# Design review of a minibinder against a bacterial OB-fold domain

A tyrosine stands on a strand of the target, an OB-fold nucleic acid binding domain-containing protein from Bacteria, offering both an aromatic face and a hydroxyl. Around it, strands and loops form the site covered by a 94-residue helical minibinder. All structures and binding effects here are computed, and experiments might show something different.

Target sequence: MQQKIIANTQGRIYTVSELTQSIRTVLEKKYPFVWITGEISNFRTPTSGHYYLTLKDRFTQISVVMFRGQNRQLKFKLEAGMQINGLGRLTVYPPYGNYQMILEYAEPAGLGSLQLAFEQLKERLSKEGLFDKKINSHYHLFLSMSA

Starting binder sequence: MKEKEILEIVKKELQKIYDKNVDKIAEEVGDKELIEKFKKRFKIMMKAKSIDELLEYLDKMLNEAEKKKNENLFNFLLQLIFIVLYLVPKEEEN

This is the structural model for those sequences.
Amino acid sequence: MQQKIIANTQGRIYTVSELTQSIRTVLEKKYPFVWITGEISNFRTPTSGHYYLTLKDRFTQISVVMFRGQNRQLKFKLEAGMQINGLGRLTVYPPYGNYQMILEYAEPAGLGSLQLAFEQLKERLSKEGLFDKKINSHYHLFLSMSA
Amino acid sequence: MKEKEILEIVKKELQKIYDKNVDKIAEEVGDKELIEKFKKRFKIMMKAKSIDELLEYLDKMLNEAEKKKNENLFNFLLQLIFIVLYLVPKEEEN
Repeated sequence: MQQKIIANTQGRIYTVSELTQSIRTVLEKKYPFVWITGEISNFRTPTSGHYYLTLKDRFTQISVVMFRGQNRQLKFKLEAGMQINGLGRLTVYPPYGNYQMILEYAEPAGLGSLQLAFEQLKERLSKEGLFDKKINSHYHLFLSMSA
Repeated sequence: MKEKEILEIVKKELQKIYDKNVDKIAEEVGDKELIEKFKKRFKIMMKAKSIDELLEYLDKMLNEAEKKKNENLFNFLLQLIFIVLYLVPKEEEN
């Protein structure tokens, strides 16, 4: 493999702060759209309408924010205990070295979450008088809502 | 660990971050009225009696920074929110 040297980093000495900020920039640029799967916990919806939550699996967890501009576009409601696949970007907080996510999209994961999302869709369409569409598969739930 | 203990841990961490960064954030924000309002709200927030109340204060400040289009304060507040979210998941839900 040929060694490529970025001229602006060759032989320079970083301060701790400079190196940390450089790492943040690389990580945030590298993961601008990443899929993650996990279970929602600590789900909170304060007055602004933003969603603040944790996604977890068996071993670890990550803090998540989903801004109201994106969460209003979801065709189902997020709830604690729901398994989701989320699409978003990674952010880093340099003093702690922590990373976390800003979600831009989510979909139910697993049969229980898909069934819950389907029940939510039926309820919403019934209230709006739009439930005459044939919805015969959980697999197509998001596609029928995205229009 | 009980919610009161978690609340004190969260407040201690937020105060530490605030003390380290407030002068830098004040320079980066630039808007003197906005930063003085933030400082006042932060002190009031530290009197919160629950995680939900504390998060509501942070959320209100975040929304205000968004309306003023002050990206530096917005990003700082968002990081404080992430710290709260990180520390809270260690407690069982009621």

That tyrosine is target Y52, and binder L55, D59, I81 and L85 lie against it at the start. The binder's third helix runs along the target loop from R44 to S48, while its fourth crosses the strands bearing target S63, V65, Y93 and Q100.

1. L55I, in the third helix, leaves predicted affinity about the same. Leucine and isoleucine both rest against target R44 and Y52, so moving the branch point seems to matter little. The starting sequence remains the best design so far.

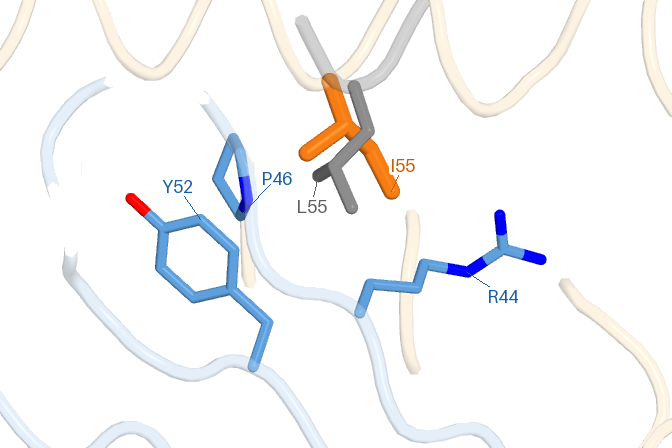
L55I beside target R44, P46 and Y52, with the old side chain in gray, the new one in orange and target residues in blue. Here and below, any dashes link polar atoms that lie close in one sampled model; the description keeps to bonds found in a majority of the models.

2. With N63V, further along the third helix, predicted affinity increases. The asparagine hydrogen-bonds to target R68, whereas valine only grazes target S48, H50 and R68, and the salt bridge from binder E66 to R68 also disappears. These losses do not explain the gain, though a nonpolar side chain may cost less to shield from water here. This mutant becomes the best design so far.

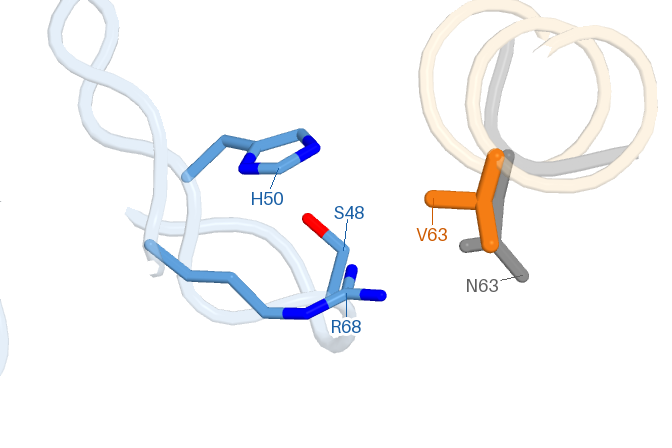
N63V with target S48, H50 and R68.

3. L55I, now made alongside N63V, again has no appreciable effect on predicted affinity. In this background leucine leans on target R44, and isoleucine reaches target Y52 as well. The added contact brings no evident benefit, and L55 stays.

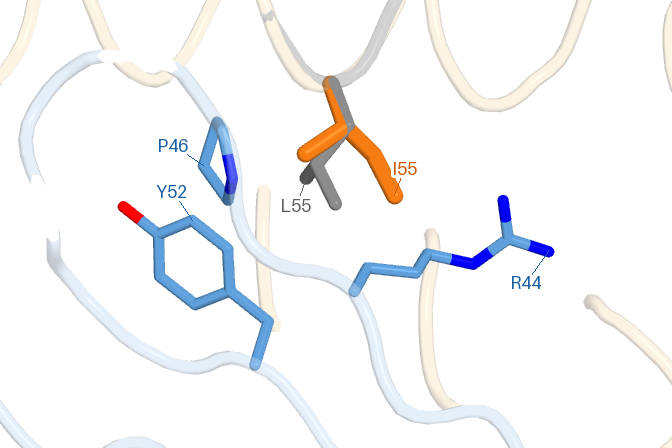
L55I near target R44, P46 and Y52.

4. Predicted affinity holds steady with I35M, in the second helix. Neither side chain has a lasting contact with the target, which probably explains why a longer, more flexible group makes no difference. The mutation is not kept.

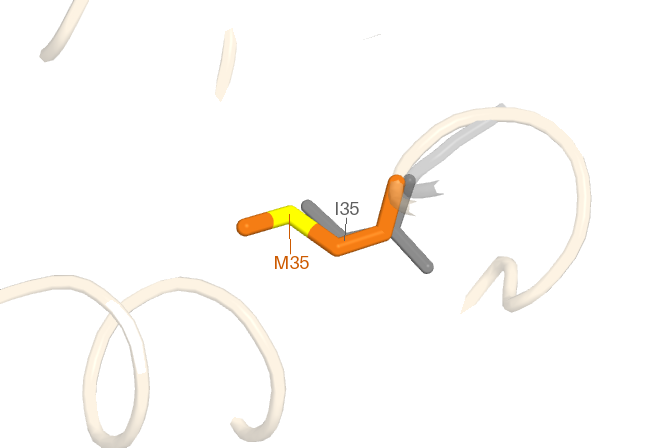
I35M, with no target residue close enough to draw.

5. P89A, late in the fourth helix, increases predicted affinity. The proline's backbone hydrogen-bonds to target N42, while alanine only brushes target N42, T54 and Q61. Nearby, binder E92 gains a hydrogen bond to N42 and the backbone of binder Y86 gains one to target S63, although binder K90 leaves Q61. Proline lacks the amide hydrogen that a regular helix uses, so alanine may let this end settle better against the target. The best design so far now carries N63V and P89A.

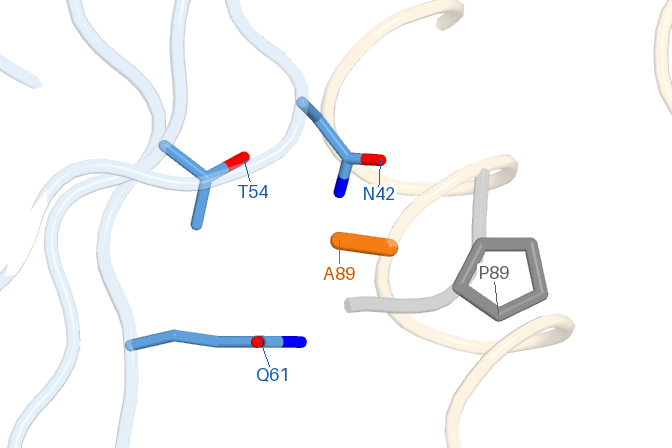
P89A with target N42, T54 and Q61.

6. The L77I mutant is level with the best design so far in predicted affinity. Although this position lies in the fourth helix, neither residue steadily touches the target, and the binder appears to accommodate either isomer. L77 is retained.

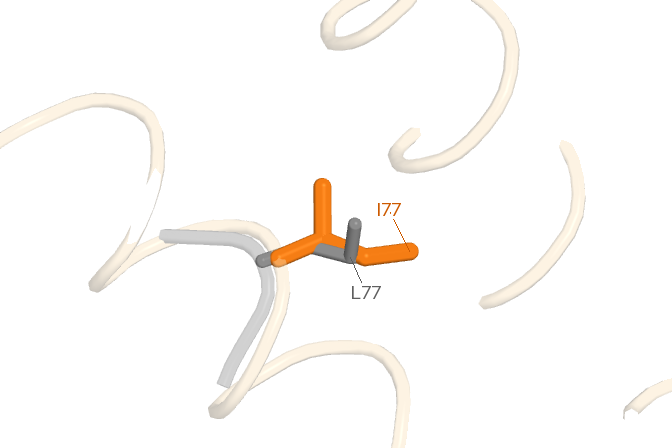
L77I, with no target residue within drawing range.

7. D59L, in the third helix, decreases predicted affinity sharply. Aspartate fits against target P46, S48 and Y52, hydrogen-bonding to the backbone and side chain of S48 and to Y52. Leucine has a similar shape but cannot accept those bonds, a likely cause of the loss. The mutant cannot be placed reliably on the target, so its contacts are unknown, and it is dropped.

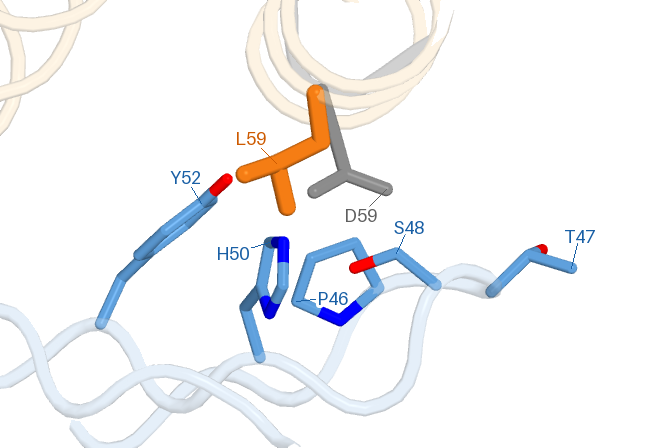
D59L laid onto the earlier design's pose, with target P46, T47, S48, H50 and Y52.

8. A large decrease in predicted affinity follows L85A, in the fourth helix. Leucine fills the space against target Y52 and S63, whereas alanine scarcely reaches S63. The hydrogen bonds from binder Y86 to target S63 and from binder E92 to target N42 also vanish, suggesting that bulk here helps seat the helix. L85 stays.

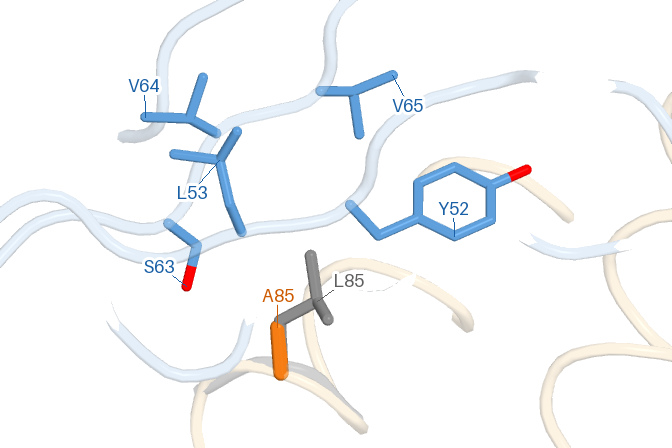
L85A with target Y52, L53, S63, V64 and V65.

9. L85V, at the same position, leaves predicted affinity essentially unchanged. Valine gives up target Y52 but stays against target S63, and binder Q79 gains a hydrogen bond to target Q100. Compared with alanine, a branched hydrophobic group seems to fill enough of the space, perhaps helped by the new bond. The mutation is not carried forward.

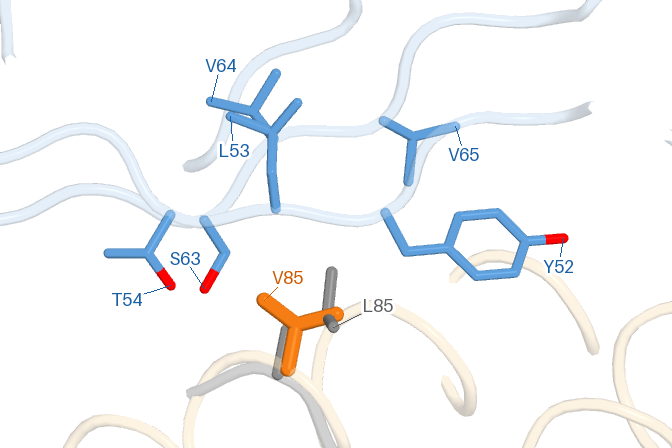
L85V with target Y52, T54, S63 and V65.

10. E93R, near the binder's C-terminus, makes little difference to predicted affinity. Glutamate only skims target Q61, and arginine hydrogen-bonds to it. A bond at a probably mobile helix end may be worth little more than the bonds to water it replaces. The binder keeps E93.

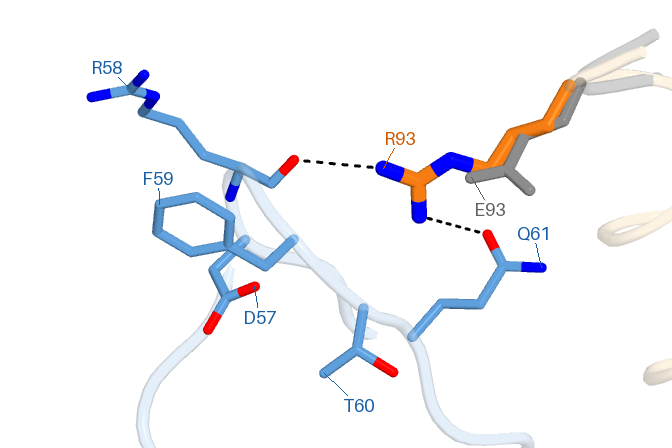
E93R beside the target stretch from D57 to Q61.

11. Predicted affinity decreases steeply with the neighbouring mutation, E92L. Glutamate hydrogen-bonds to target N42, but leucine offers that amide no polar partner and hardly meets it. Far along the binder, E13 also loses its packing against target Y96. The missing bond is a plausible cause, possibly through a wider shift in the pose, and E92 is retained.

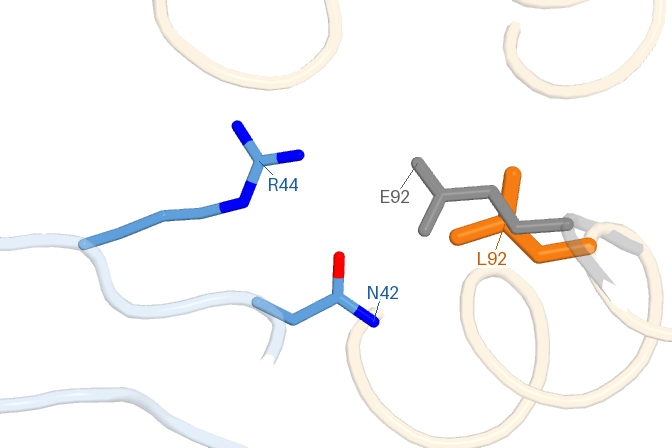
E92L with target N42 and R44.

12. For E56Y, in the third helix, predicted affinity decreases. Glutamate lies against target P46 and T47 and hydrogen-bonds to both the backbone and side chain of T47. Tyrosine keeps only the packing against T47, so a larger ring apparently cannot replace a carboxylate fitted to this loop. The mutant is set aside.

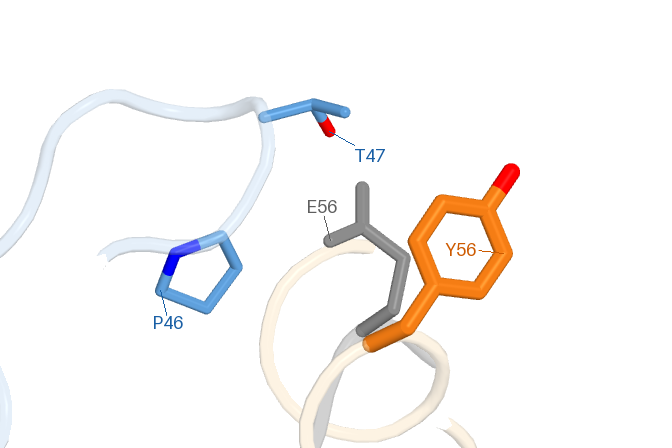
E56Y with target P46 and T47.

13. I17V, in the first helix, yields much the same predicted affinity. Isoleucine lightly touches target Y93 and Y96, and the shorter valine grazes only Y93. Binder Y86 also stops resting on target N98. These contacts appear to contribute little, and the best design so far is unchanged.

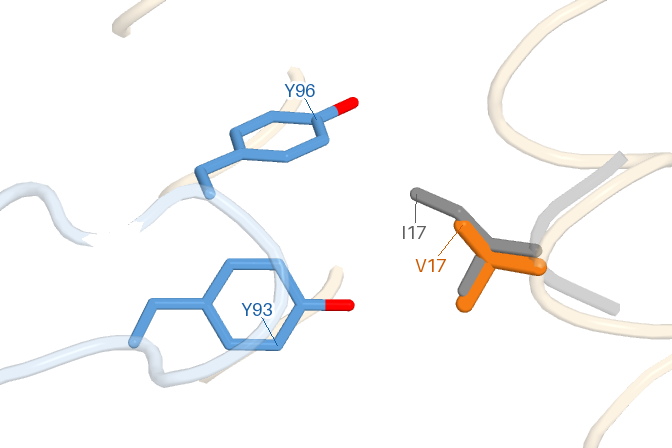
I17V with target Y93 and Y96.

14. L85G greatly decreases predicted affinity. Leucine's packing against target Y52 and S63 gives way to faint contact with target T54 and S63. The backbone hydrogen bond to S63 passes from binder Y86 to F82, and binder E13 no longer lies against target Y96. Taken with the alanine and valine mutants, this suggests a minimum side-chain size, and glycine may also loosen the helix. Leucine is kept.

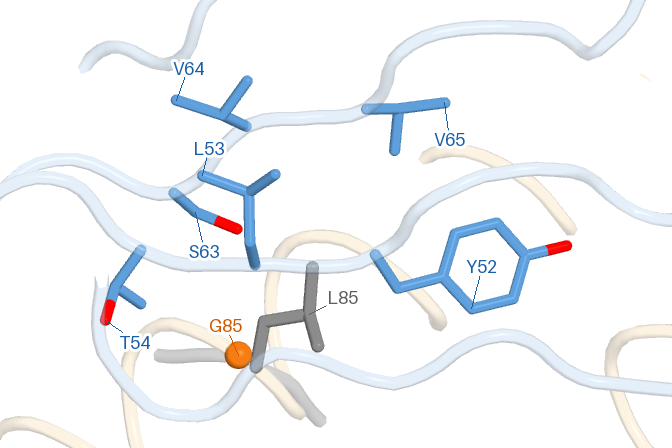
L85G with target Y52, T54, S63 and V65.

15. Predicted affinity barely moves with Y86N, in the fourth helix. Tyrosine rests on target Y96 and N98 and bonds to target S63 through its backbone. Asparagine loses the packing but still hydrogen-bonds to S63. Meanwhile, binder I17 settles against Y96 and binder I51 withdraws from target R44. The ring seems dispensable, perhaps because other contacts compensate, but the mutation is not adopted.

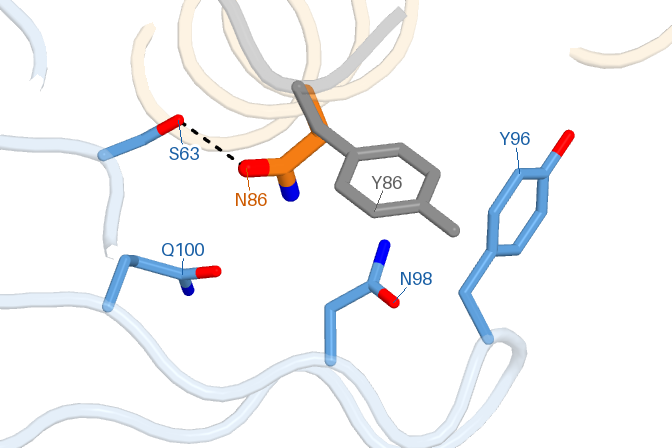
Y86N with target S63, Y96, N98 and Q100.

16. I51V, in the third helix, is roughly neutral for predicted affinity. Isoleucine sits against target R44, which valine, one carbon smaller, only just reaches. That contact looks minor, in keeping with its loss in the previous mutant. I51 remains.

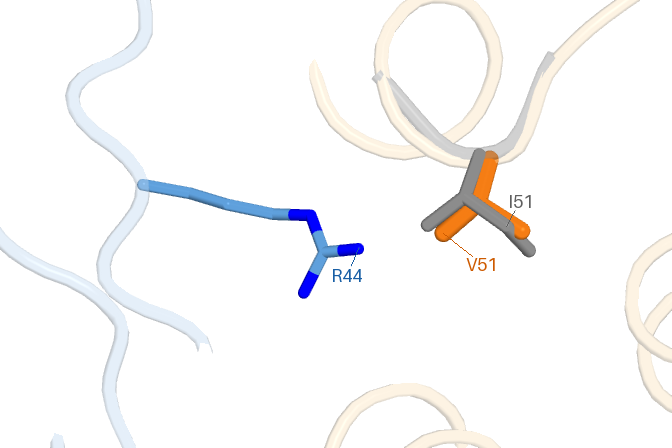
I51V beside target R44.

17. With I81R, in the fourth helix, predicted affinity decreases by a wide margin. Isoleucine presses against target Y52, and a long, charged arginine would probably crowd that spot and be poorly solvated. This remains an inference, because no dependable bound arrangement emerges for the mutant. The mutation is discarded.

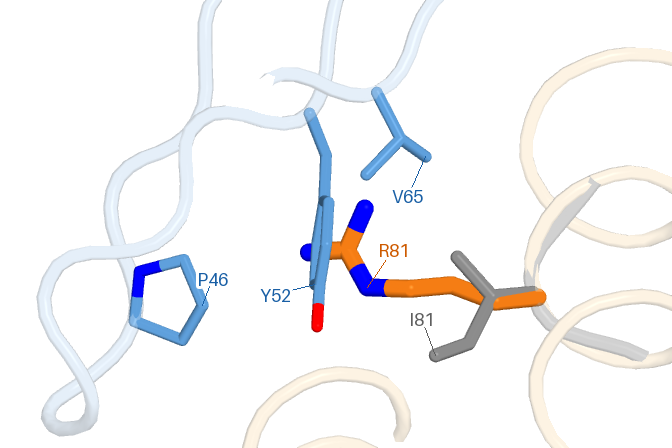
I81R laid onto the earlier design's pose, with target P46, Y52 and V65.

The best design overall carries N63V and P89A. Its predicted affinity is far higher than that of the starting binder, and its interface is modelled with confidence.

Final binder sequence: MKEKEILEIVKKELQKIYDKNVDKIAEEVGDKELIEKFKKRFKIMMKAKSIDELLEYLDKMLVEAEKKKNENLFNFLLQLIFIVLYLVAKEEEN

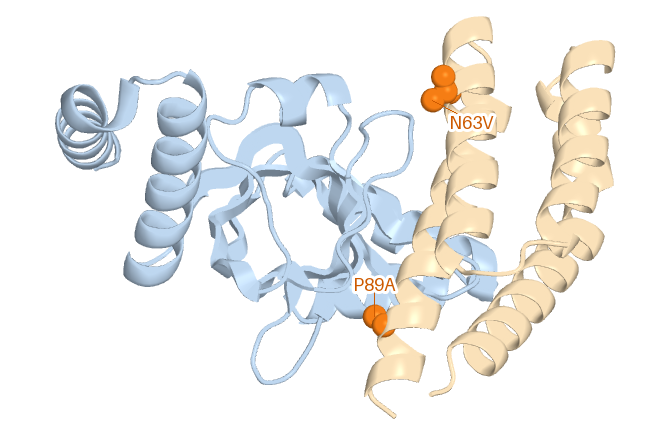
The final complex, with the target in pale blue, the binder in pale orange and the side chains changed by N63V and P89A as orange spheres.

Against this target, the predictions favor hydrophobic packing around target Y52 and S63, flanked by well-placed hydrogen bonds. Binder position 81 suits isoleucine, and position 85 suits leucine or valine. Carboxylates are favored at binder 56, facing target T47, at 59, facing target S48 and Y52, and at 92, facing target N42. Valine is preferred to asparagine at binder 63, and alanine to proline at 89, although neither makes much contact. Binder F74, L78, F82 and I83 extend the modelled hydrophobic face across target V65, F67, Y93 and I102, and binder D52 forms a salt bridge with target R44, but no mutant tests those positions.

The predictions argue against arginine at binder 81, alanine or glycine at 85, leucine at 59 or 92 and, less strongly, tyrosine at 56. They show little to gain from conservative swaps at 17, 35, 51, 55 and 77, or from an added hydrogen bond at binder 93.